# A nanobody against an Actinomycetes HIRAN domain

The starting design is a nanobody that lays all three CDR loops against a largely helical face of its target, a HIRAN domain-containing protein from Actinomycetes.

Target sequence: MGEANAYVRFQGTVRSPRGHFPGVFALVNNLAREGKLTAEQERFRRAGNDWYDAAYTDPSTVDPSVYDDRVNPGAVAWFKPTAVGLIARVGGYLEILAAHGVDCRLLRSADPGRVVYEDAHQVVVVPYERLAHLRL

Starting nanobody: QVQLVESGGGLVQVGGSLRLSCVVSGSVSIFATMGWYRQAPGKRREMVADIFFDGTANYAGSVKGRFTISRDNAKKTSYLQMNNVKPEDTGVYYCRLLGLYEYWGQGTQVTVSS

Predicted structure:
Amino acid sequence: MGEANAYVRFQGTVRSPRGHFPGVFALVNNLAREGKLTAEQERFRRAGNDWYDAAYTDPSTVDPSVYDDRVNPGAVAWFKPTAVGLIARVGGYLEILAAHGVDCRLLRSADPGRVVYEDAHQVVVVPYERLAHLRL
Amino acid sequence: QVQLVESGGGLVQVGGSLRLSCVVSGSVSIFATMGWYRQAPGKRREMVADIFFDGTANYAGSVKGRFTISRDNAKKTSYLQMNNVKPEDTGVYYCRLLGLYEYWGQGTQVTVSS
Repeated sequence: MGEANAYVRFQGTVRSPRGHFPGVFALVNNLAREGKLTAEQERFRRAGNDWYDAAYTDPSTVDPSVYDDRVNPGAVAWFKPTAVGLIARVGGYLEILAAHGVDCRLLRSADPGRVVYEDAHQVVVVPYERLAHLRL
Repeated sequence: QVQLVESGGGLVQVGGSLRLSCVVSGSVSIFATMGWYRQAPGKRREMVADIFFDGTANYAGSVKGRFTISRDNAKKTSYLQMNNVKPEDTGVYYCRLLGLYEYWGQGTQVTVSS
């Protein structure tokens, strides 16, 4: 309903071996592991990752089971719409992905799934499509 | 090589309107976030508005409902429409481009007079 009040997630278009679409940070980190980044892209990635690590909480440090598929199938994090500084810095990561031909989608949703973790900047949700078999 | 040039600043009366423009020269990614910041005398530079590549805009609470940011990707330009200006809107306005790199303009003065 509200466009400016929607949760935000940047994710790929190819499912991981675990069956979910990886987020923007995972996609860029994978390019780094494959040795594909230029020196300038790697400097951006390291500085950006450090900035995000300081700017908000990794949910798994608060709830170690949050991303466990047996507990929370397909759980993924979405930024709150008020996390404007966190969202604004994603552009450089998207630039890297585009330079390497890696597709990444911007998703907006007021209700992306069942919330299993929340803090000031984000929610982690089990997507409703992963819950479809539980609709009786 | 990338340069940001602001224009449209000046003197405006309380309750008036002003439109700022920021033209980007050089090669830039469409994924870069365009924004406007301002700095009043004796204060820190603060965010006014930013706009994502998909056209979604965000505003500081103090300007919400009065200012509108927009972007024209073909012209590599962002605009800040300032309506119903108040004395506290006085300051130097800087455009910002945030992508792989961060770029700032030199700033344009806006002065709101009664």

Numbering runs sequentially along each chain, without an antibody scheme. CDR1 rests on the target's helical stretch from A88 to A98. CDR2 covers target V84 and I87 and reaches a strand bearing L106 and R108, while CDR3 lies between target F44 and E95. All structures and outcomes here are computed rather than measured.

## The strand and helices under the loops

Do D54V and R96E improve the predicted fit? Binder D54 lies against target L106 and forms a salt bridge with R108, while binder R96 sits near the like charge of target R89.

No, predicted binding is far worse, and the variant cannot be placed reliably. Losing the salt bridge may outweigh any relief from repulsion, though the two effects cannot be separated.

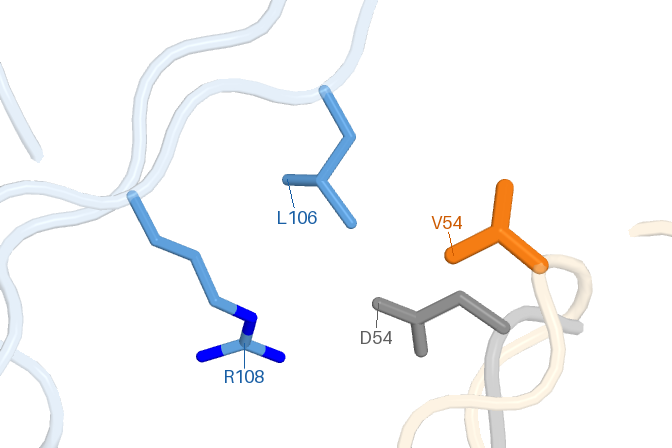
D54V beside target L106 and R108, with the old side chain gray, the new one orange and target residues blue. Here and below, any dashes link polar atoms that lie close in one sampled model; some don't hold up in repeat predictions, and the text doesn't count them.

Which is predicted to bind more tightly, the starting design or a variant with F52Y and L100W? Binder F52 rests on target I87 and A88. Binder L100 touches target F44, E95 and I96, and its backbone hydrogen-bonds to E95.

The starting design, by a wide margin. The variant has no dependable pose; either the added hydroxyl or the bulky indole could crowd its site.

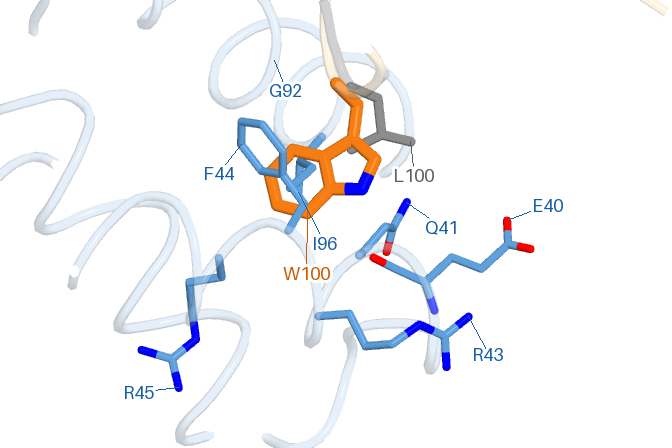
L100W laid onto the earlier design's pose, near target E40, F44, G92 and I96.

Would you agree that T33I, F53L and D54M make a better predicted binder? Binder T33 hydrogen-bonds to the backbone of target A88, binder F53 covers target L94 and L106, and binder D54 pairs with target R108.

Disagree; it is predicted to bind much worse, with an uncertain placement. Two polar anchors and an aromatic ring disappear together, and any of them could matter.

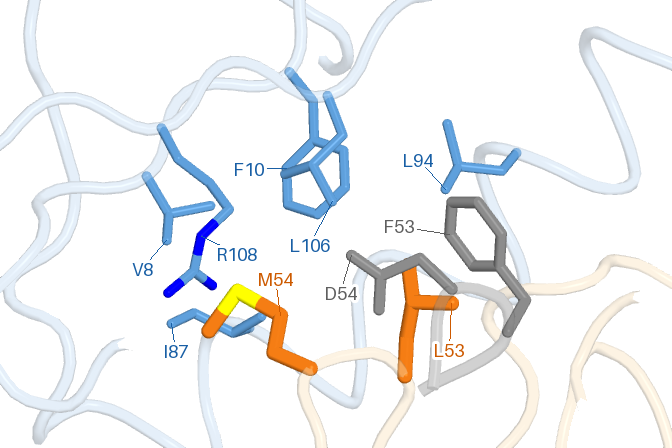
F53L and D54M near target L94, L106 and R108.

Is predicted binding increased, decreased or unchanged by D50E, F53R and T56I? Binder D50 grazes target A88, F53 sits on target L94 and L106, and T56 leans on and hydrogen-bonds to target R108.

Sharply decreased, with no trustworthy pose. Arginine probably suits the leucine patch poorly, and isoleucine lacks threonine's hydroxyl, but no substitution is tested alone.

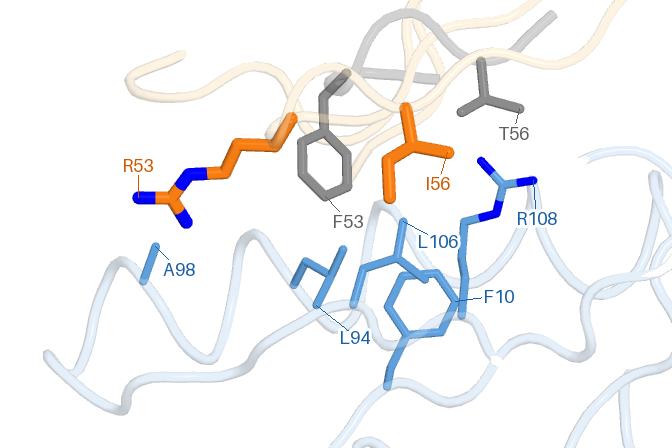
F53R and T56I near target L94, L106 and R108.

What is the verdict on S29H, G99D and L100N: tighter, looser or the same? Binder S29 touches target E95, G99 brushes target F44, G91, G92 and E95, and L100 nestles among target F44, E95 and I96.

Far looser in the prediction, and the docking is unresolved. Plausibly, aspartate is repelled by target E95, or asparagine is too short and polar to replace leucine.

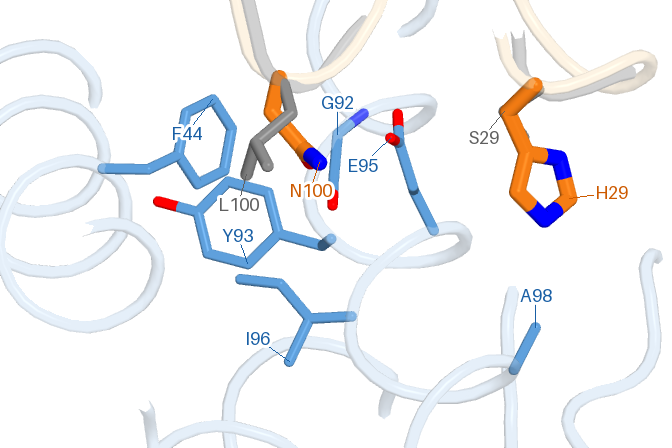
S29H and L100N laid onto the earlier design's pose, near target F44, E95, I96 and A98.

## The end of CDR2 and the tip of CDR3

Would skipping N58Y mean missing a better binder? Binder N58 touches only target V84.

Yes, it is predicted to bind better and becomes the best design so far. Y58 keeps target V84, reaches A4 and hydrogen-bonds to R108; binder T56 also gains target A4, and binder L100 gains target E40. The ring likely covers nonpolar surface that asparagine cannot reach.

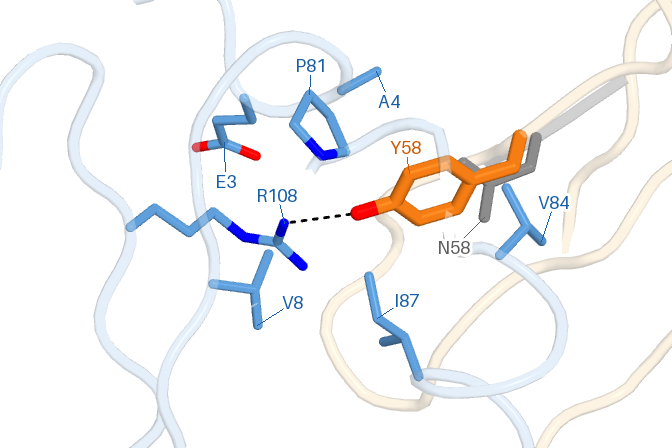
N58Y among target A4, V84, I87 and R108.

Does L100R improve the predicted fit of this design? Binder L100 now touches target E40, F44, E95 and I96.

No, predicted binding is about the same, so leucine stays. R100 forms salt bridges with target E40 and E95 and lies against F44 and G92. It gives up target I96 and the backbone hydrogen bond to E95, and binder T33 loses its bond to target A88. Gains and losses seem to cancel.

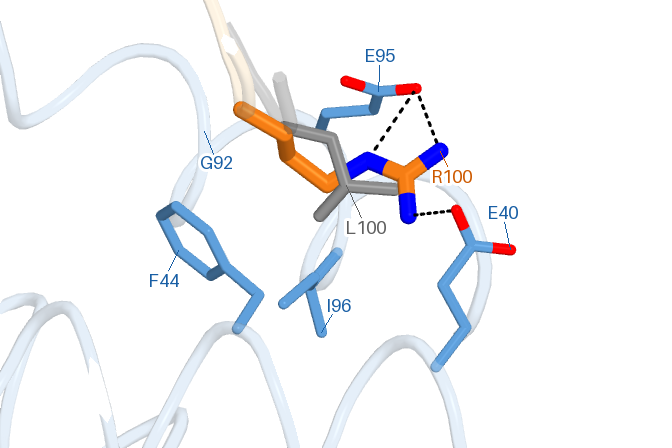
L100R among target E40, F44, E95 and I96.

Which should bind more tightly, the best design so far or a variant with F52M and L100K? Binder F52 covers target I87 and A88, and L100 lies between target F44 and E95.

The variant is predicted to, and both substitutions carry forward. M52 touches only target I87, while K100 bridges to target E40 and E95 and runs along F44 and G92. Binder F31 gains target E95. The flexible side chains may settle more easily, but neither can take the credit alone.

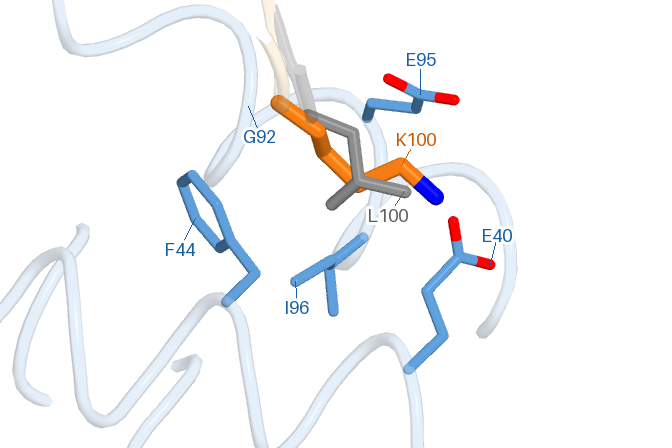
L100K among target E40, F44, G92 and E95.

Is it fair to claim that K100M makes a better binder? Binder K100 holds salt bridges to target E40 and E95.

No, the two are predicted to be about equal, and lysine remains. M100 touches target E40, Q41, F44, G92, E95 and I96. Broader packing apparently makes up for the lost charge pairs.

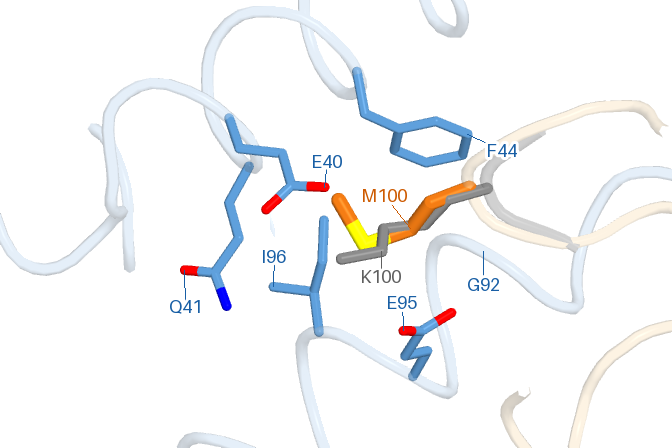
K100M among target E40, Q41, F44, E95 and I96.

## Along the target's helices

Does F31Y increase predicted binding, decrease it or leave it unchanged? Binder F31 lies across target G91, L94, E95 and A98.

It is essentially unchanged, so the substitution is set aside. Y31 touches the same residues, suggesting that the ring does the work and the hydroxyl adds little.

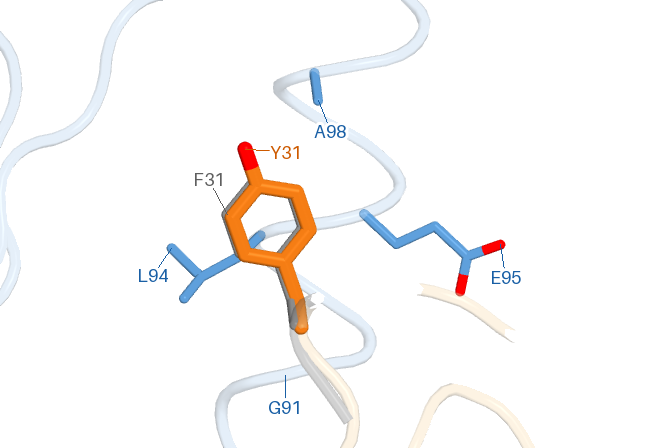
F31Y against target G91, L94, E95 and A98.

Is binding tighter, looser or the same with G99H and Y101E? Binder G99 skims target F44 and G92, while Y101 rests on and hydrogen-bonds to target E40.

Much looser, by the prediction. H99 gains a hydrogen bond to target E95, but E101 makes no lasting contact, and binder S29 and K100 stop packing against target E95. Glutamate may be repelled by target E40, or histidine may distort the loop.

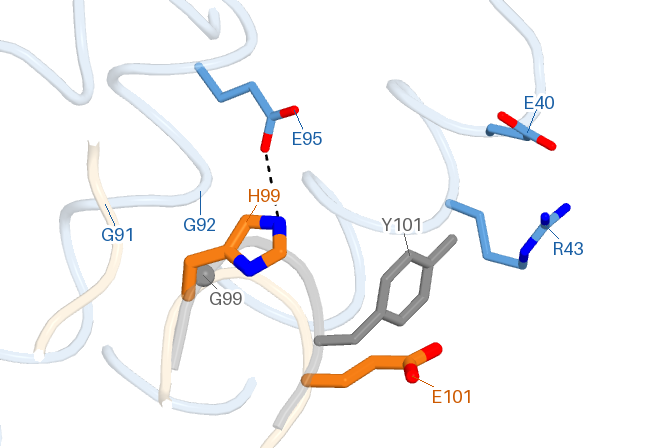
G99H and Y101E near target E40, G92 and E95.

If D50W were dropped, would a better binder be lost? Binder D50 makes only glancing contact with target V84 and A88.

No, predicted binding falls steeply. W50 does cover target V84, I87 and A88, and binder M52 reaches target F10, but binder F31 loses target E95 and binder T56 loses target A4. The indole may wedge its neighbors out of position.

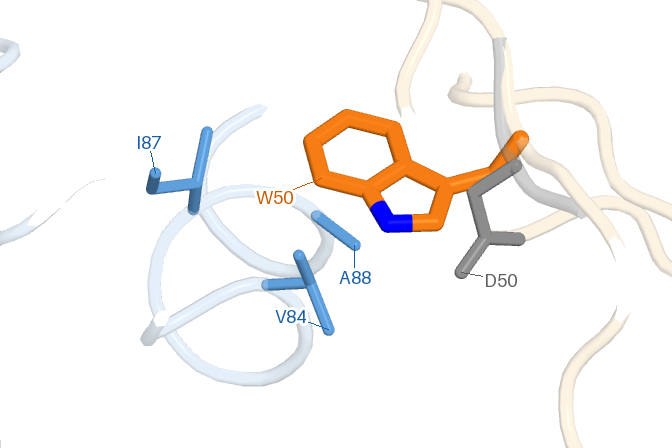
D50W beside target V84, I87 and A88.

## CDR2 and its neighboring loops

Does the reversal Y58N improve the predicted fit? Binder Y58 now spans target A4, V84 and I87 and hydrogen-bonds to R108.

No, predicted binding is far worse. N58 keeps only target V84, and binder T33 and T56 lose their hydrogen bonds to the backbone of target A88 and G2, respectively. Tyrosine seems to steady the surrounding interface too.

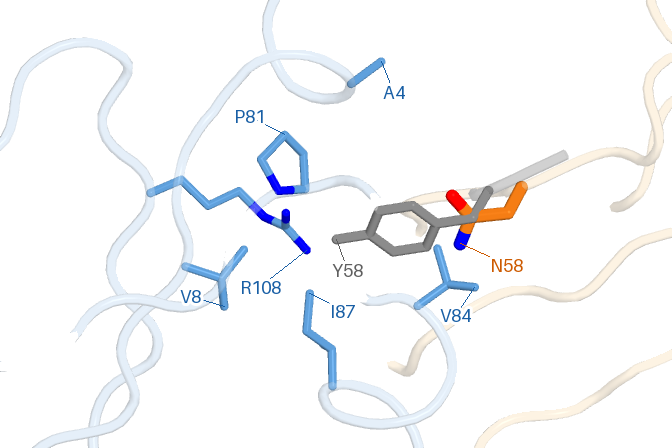
Y58N near target A4, V84, I87 and R108.

Which is expected to hold more tightly, the best design so far or one with S29R and D54M? Binder S29 touches target E95, and D54 pairs with target R108.

The best design so far is strongly favored, and the variant finds no reliable orientation. The missing salt bridge is again a suspect, though arginine's bulk could contribute.

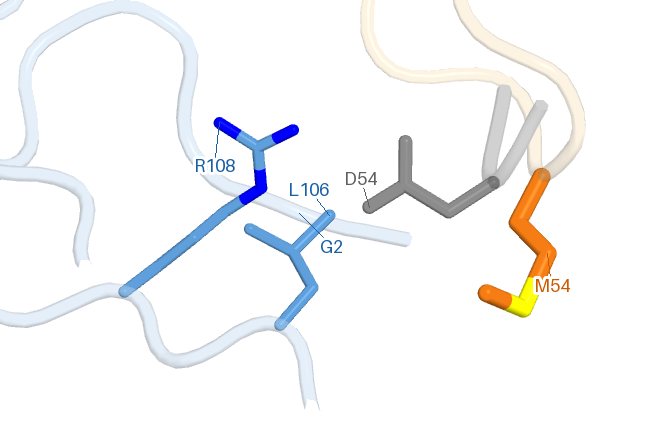
D54M laid onto the earlier design's pose, near target G2, L106 and R108.

Would you agree that F31S, F53M and Y101K give a better binder? Binder F31 covers target G91, L94, E95 and A98, F53 covers target L94 and L106, and Y101 bonds to target E40.

Disagree; predicted binding is much worse and the pose is doubtful. Removing three aromatic rings at once probably strips away too much packing surface.

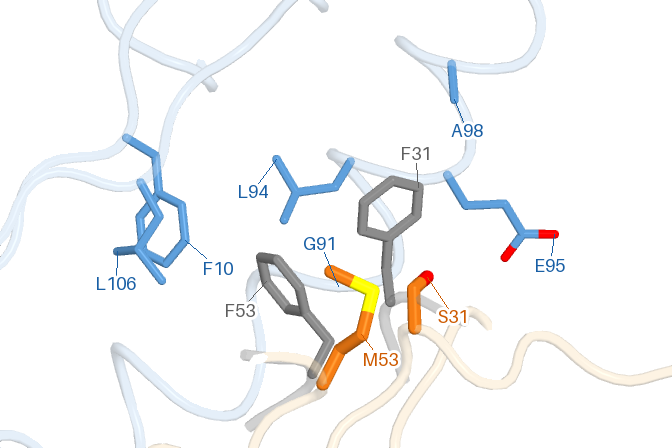
F31S and F53M laid onto the earlier design's pose, near target L94, A98 and L106.

Do T56S and K100R raise predicted binding, lower it or leave it alone? Binder T56 touches target G2, A4 and R108, hydrogen-bonding to R108 and the G2 backbone. Binder K100 bridges target E40 and E95.

They lower it greatly. R100 keeps both salt bridges, but S56 retains only its bond to target R108, and binder Y58 loses its own. Since arginine was tolerated earlier, threonine's missing methyl group is the likelier cause, though it is not isolated.

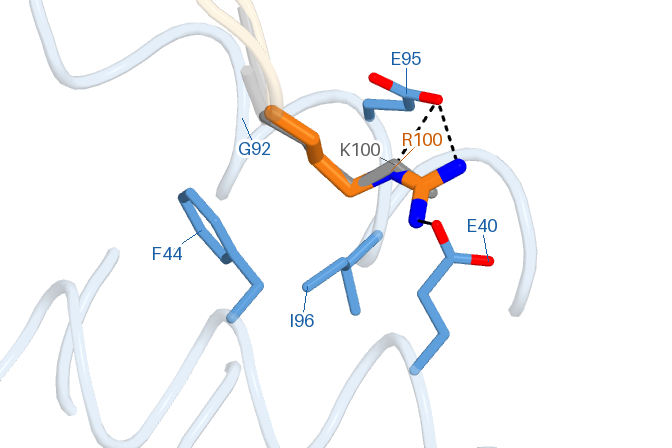
K100R among target E40, F44, E95 and I96.

Is the verdict on F31Y, M52L and K100M tighter, looser or the same? Binder F31 lies on the target helix around L94, M52 touches target I87, and K100 pairs with target E40 and E95.

Tighter in the prediction, and all three carry forward. Y31 stays on target L94, E95 and A98, and L52 on target I87. M100 packs broadly and hydrogen-bonds through its backbone to target E95. Binder Y58 gains target P81, while F53 loses target L106 and T56 loses target G2. F31Y and K100M were each neutral alone, so the gain may come from leucine or from the combination; the contacts do not settle it.

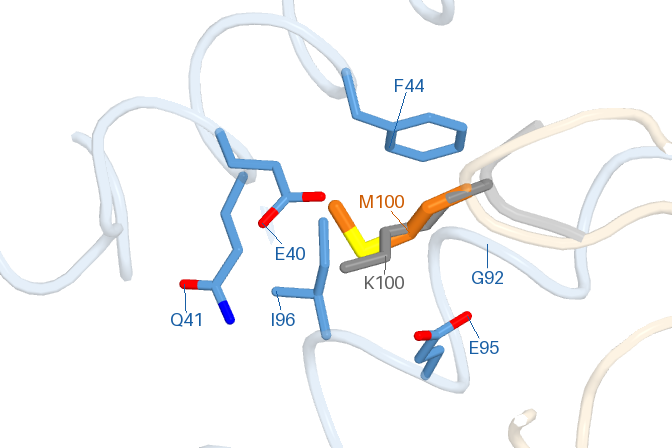
K100M among target Q41, F44, G92, E95 and I96.

Would leaving out L52F and D54Y mean missing a better binder? Binder L52 touches target I87, and D54 forms its salt bridge with target R108.

No, predicted binding drops heavily. F52 covers target I87 and A88, and Y54 lies on target F10 and L106, but the salt bridge is gone. Binder Y31 also loses target E95, and Y58 loses target A4. The added aromatic packing apparently cannot repay these losses.

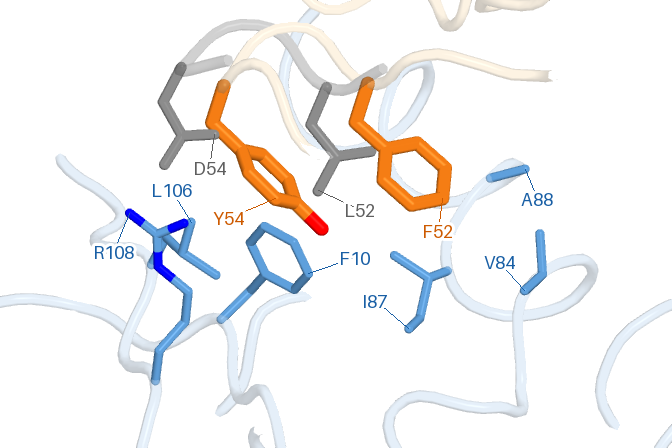
L52F and D54Y near target F10, I87, A88, L106 and R108.

## What this target wants

The best design overall carries F31Y, F52L, N58Y and L100M relative to the start. It is predicted to bind far better, with a confidently modelled interface.

Its sequence: QVQLVESGGGLVQVGGSLRLSCVVSGSVSIYATMGWYRQAPGKRREMVADILFDGTAYYAGSVKGRFTISRDNAKKTSYLQMNNVKPEDTGVYYCRLLGMYEYWGQGTQVTVSS

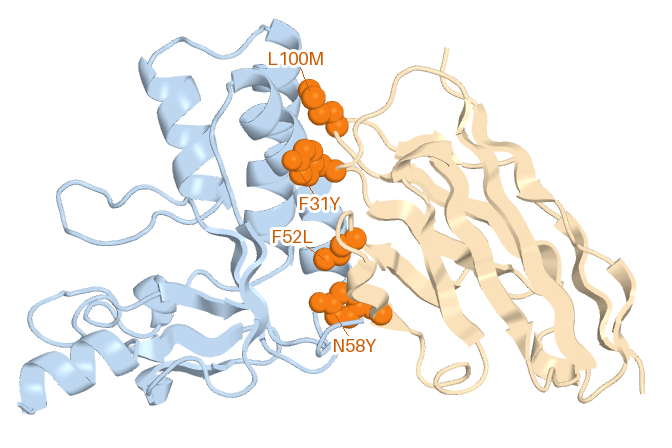
The final complex, with the target pale blue, the binder pale orange and side chains that differ from the start as orange spheres.

The predictions most clearly favor tyrosine at binder position 58, spread over target A4, P81, V84 and I87. They also favor an aromatic ring at 31 against the target helix and a flexible or branched nonpolar side chain at 52 over target I87, though 52 is never changed alone. Binder position 100 accepts leucine, methionine, lysine or arginine, so packing along target F44 and E95 appears to matter more than charge.

The predictions favor keeping binder D54 and T56 on target R108, T33 on the target A88 backbone, F53 on target L94 and Y101 on target E40, although this evidence comes from combined substitutions. They disfavor tryptophan at binder position 50 and, less certainly, tryptophan or asparagine at 100 and acidic residues at 99 or 101, near the target's glutamates.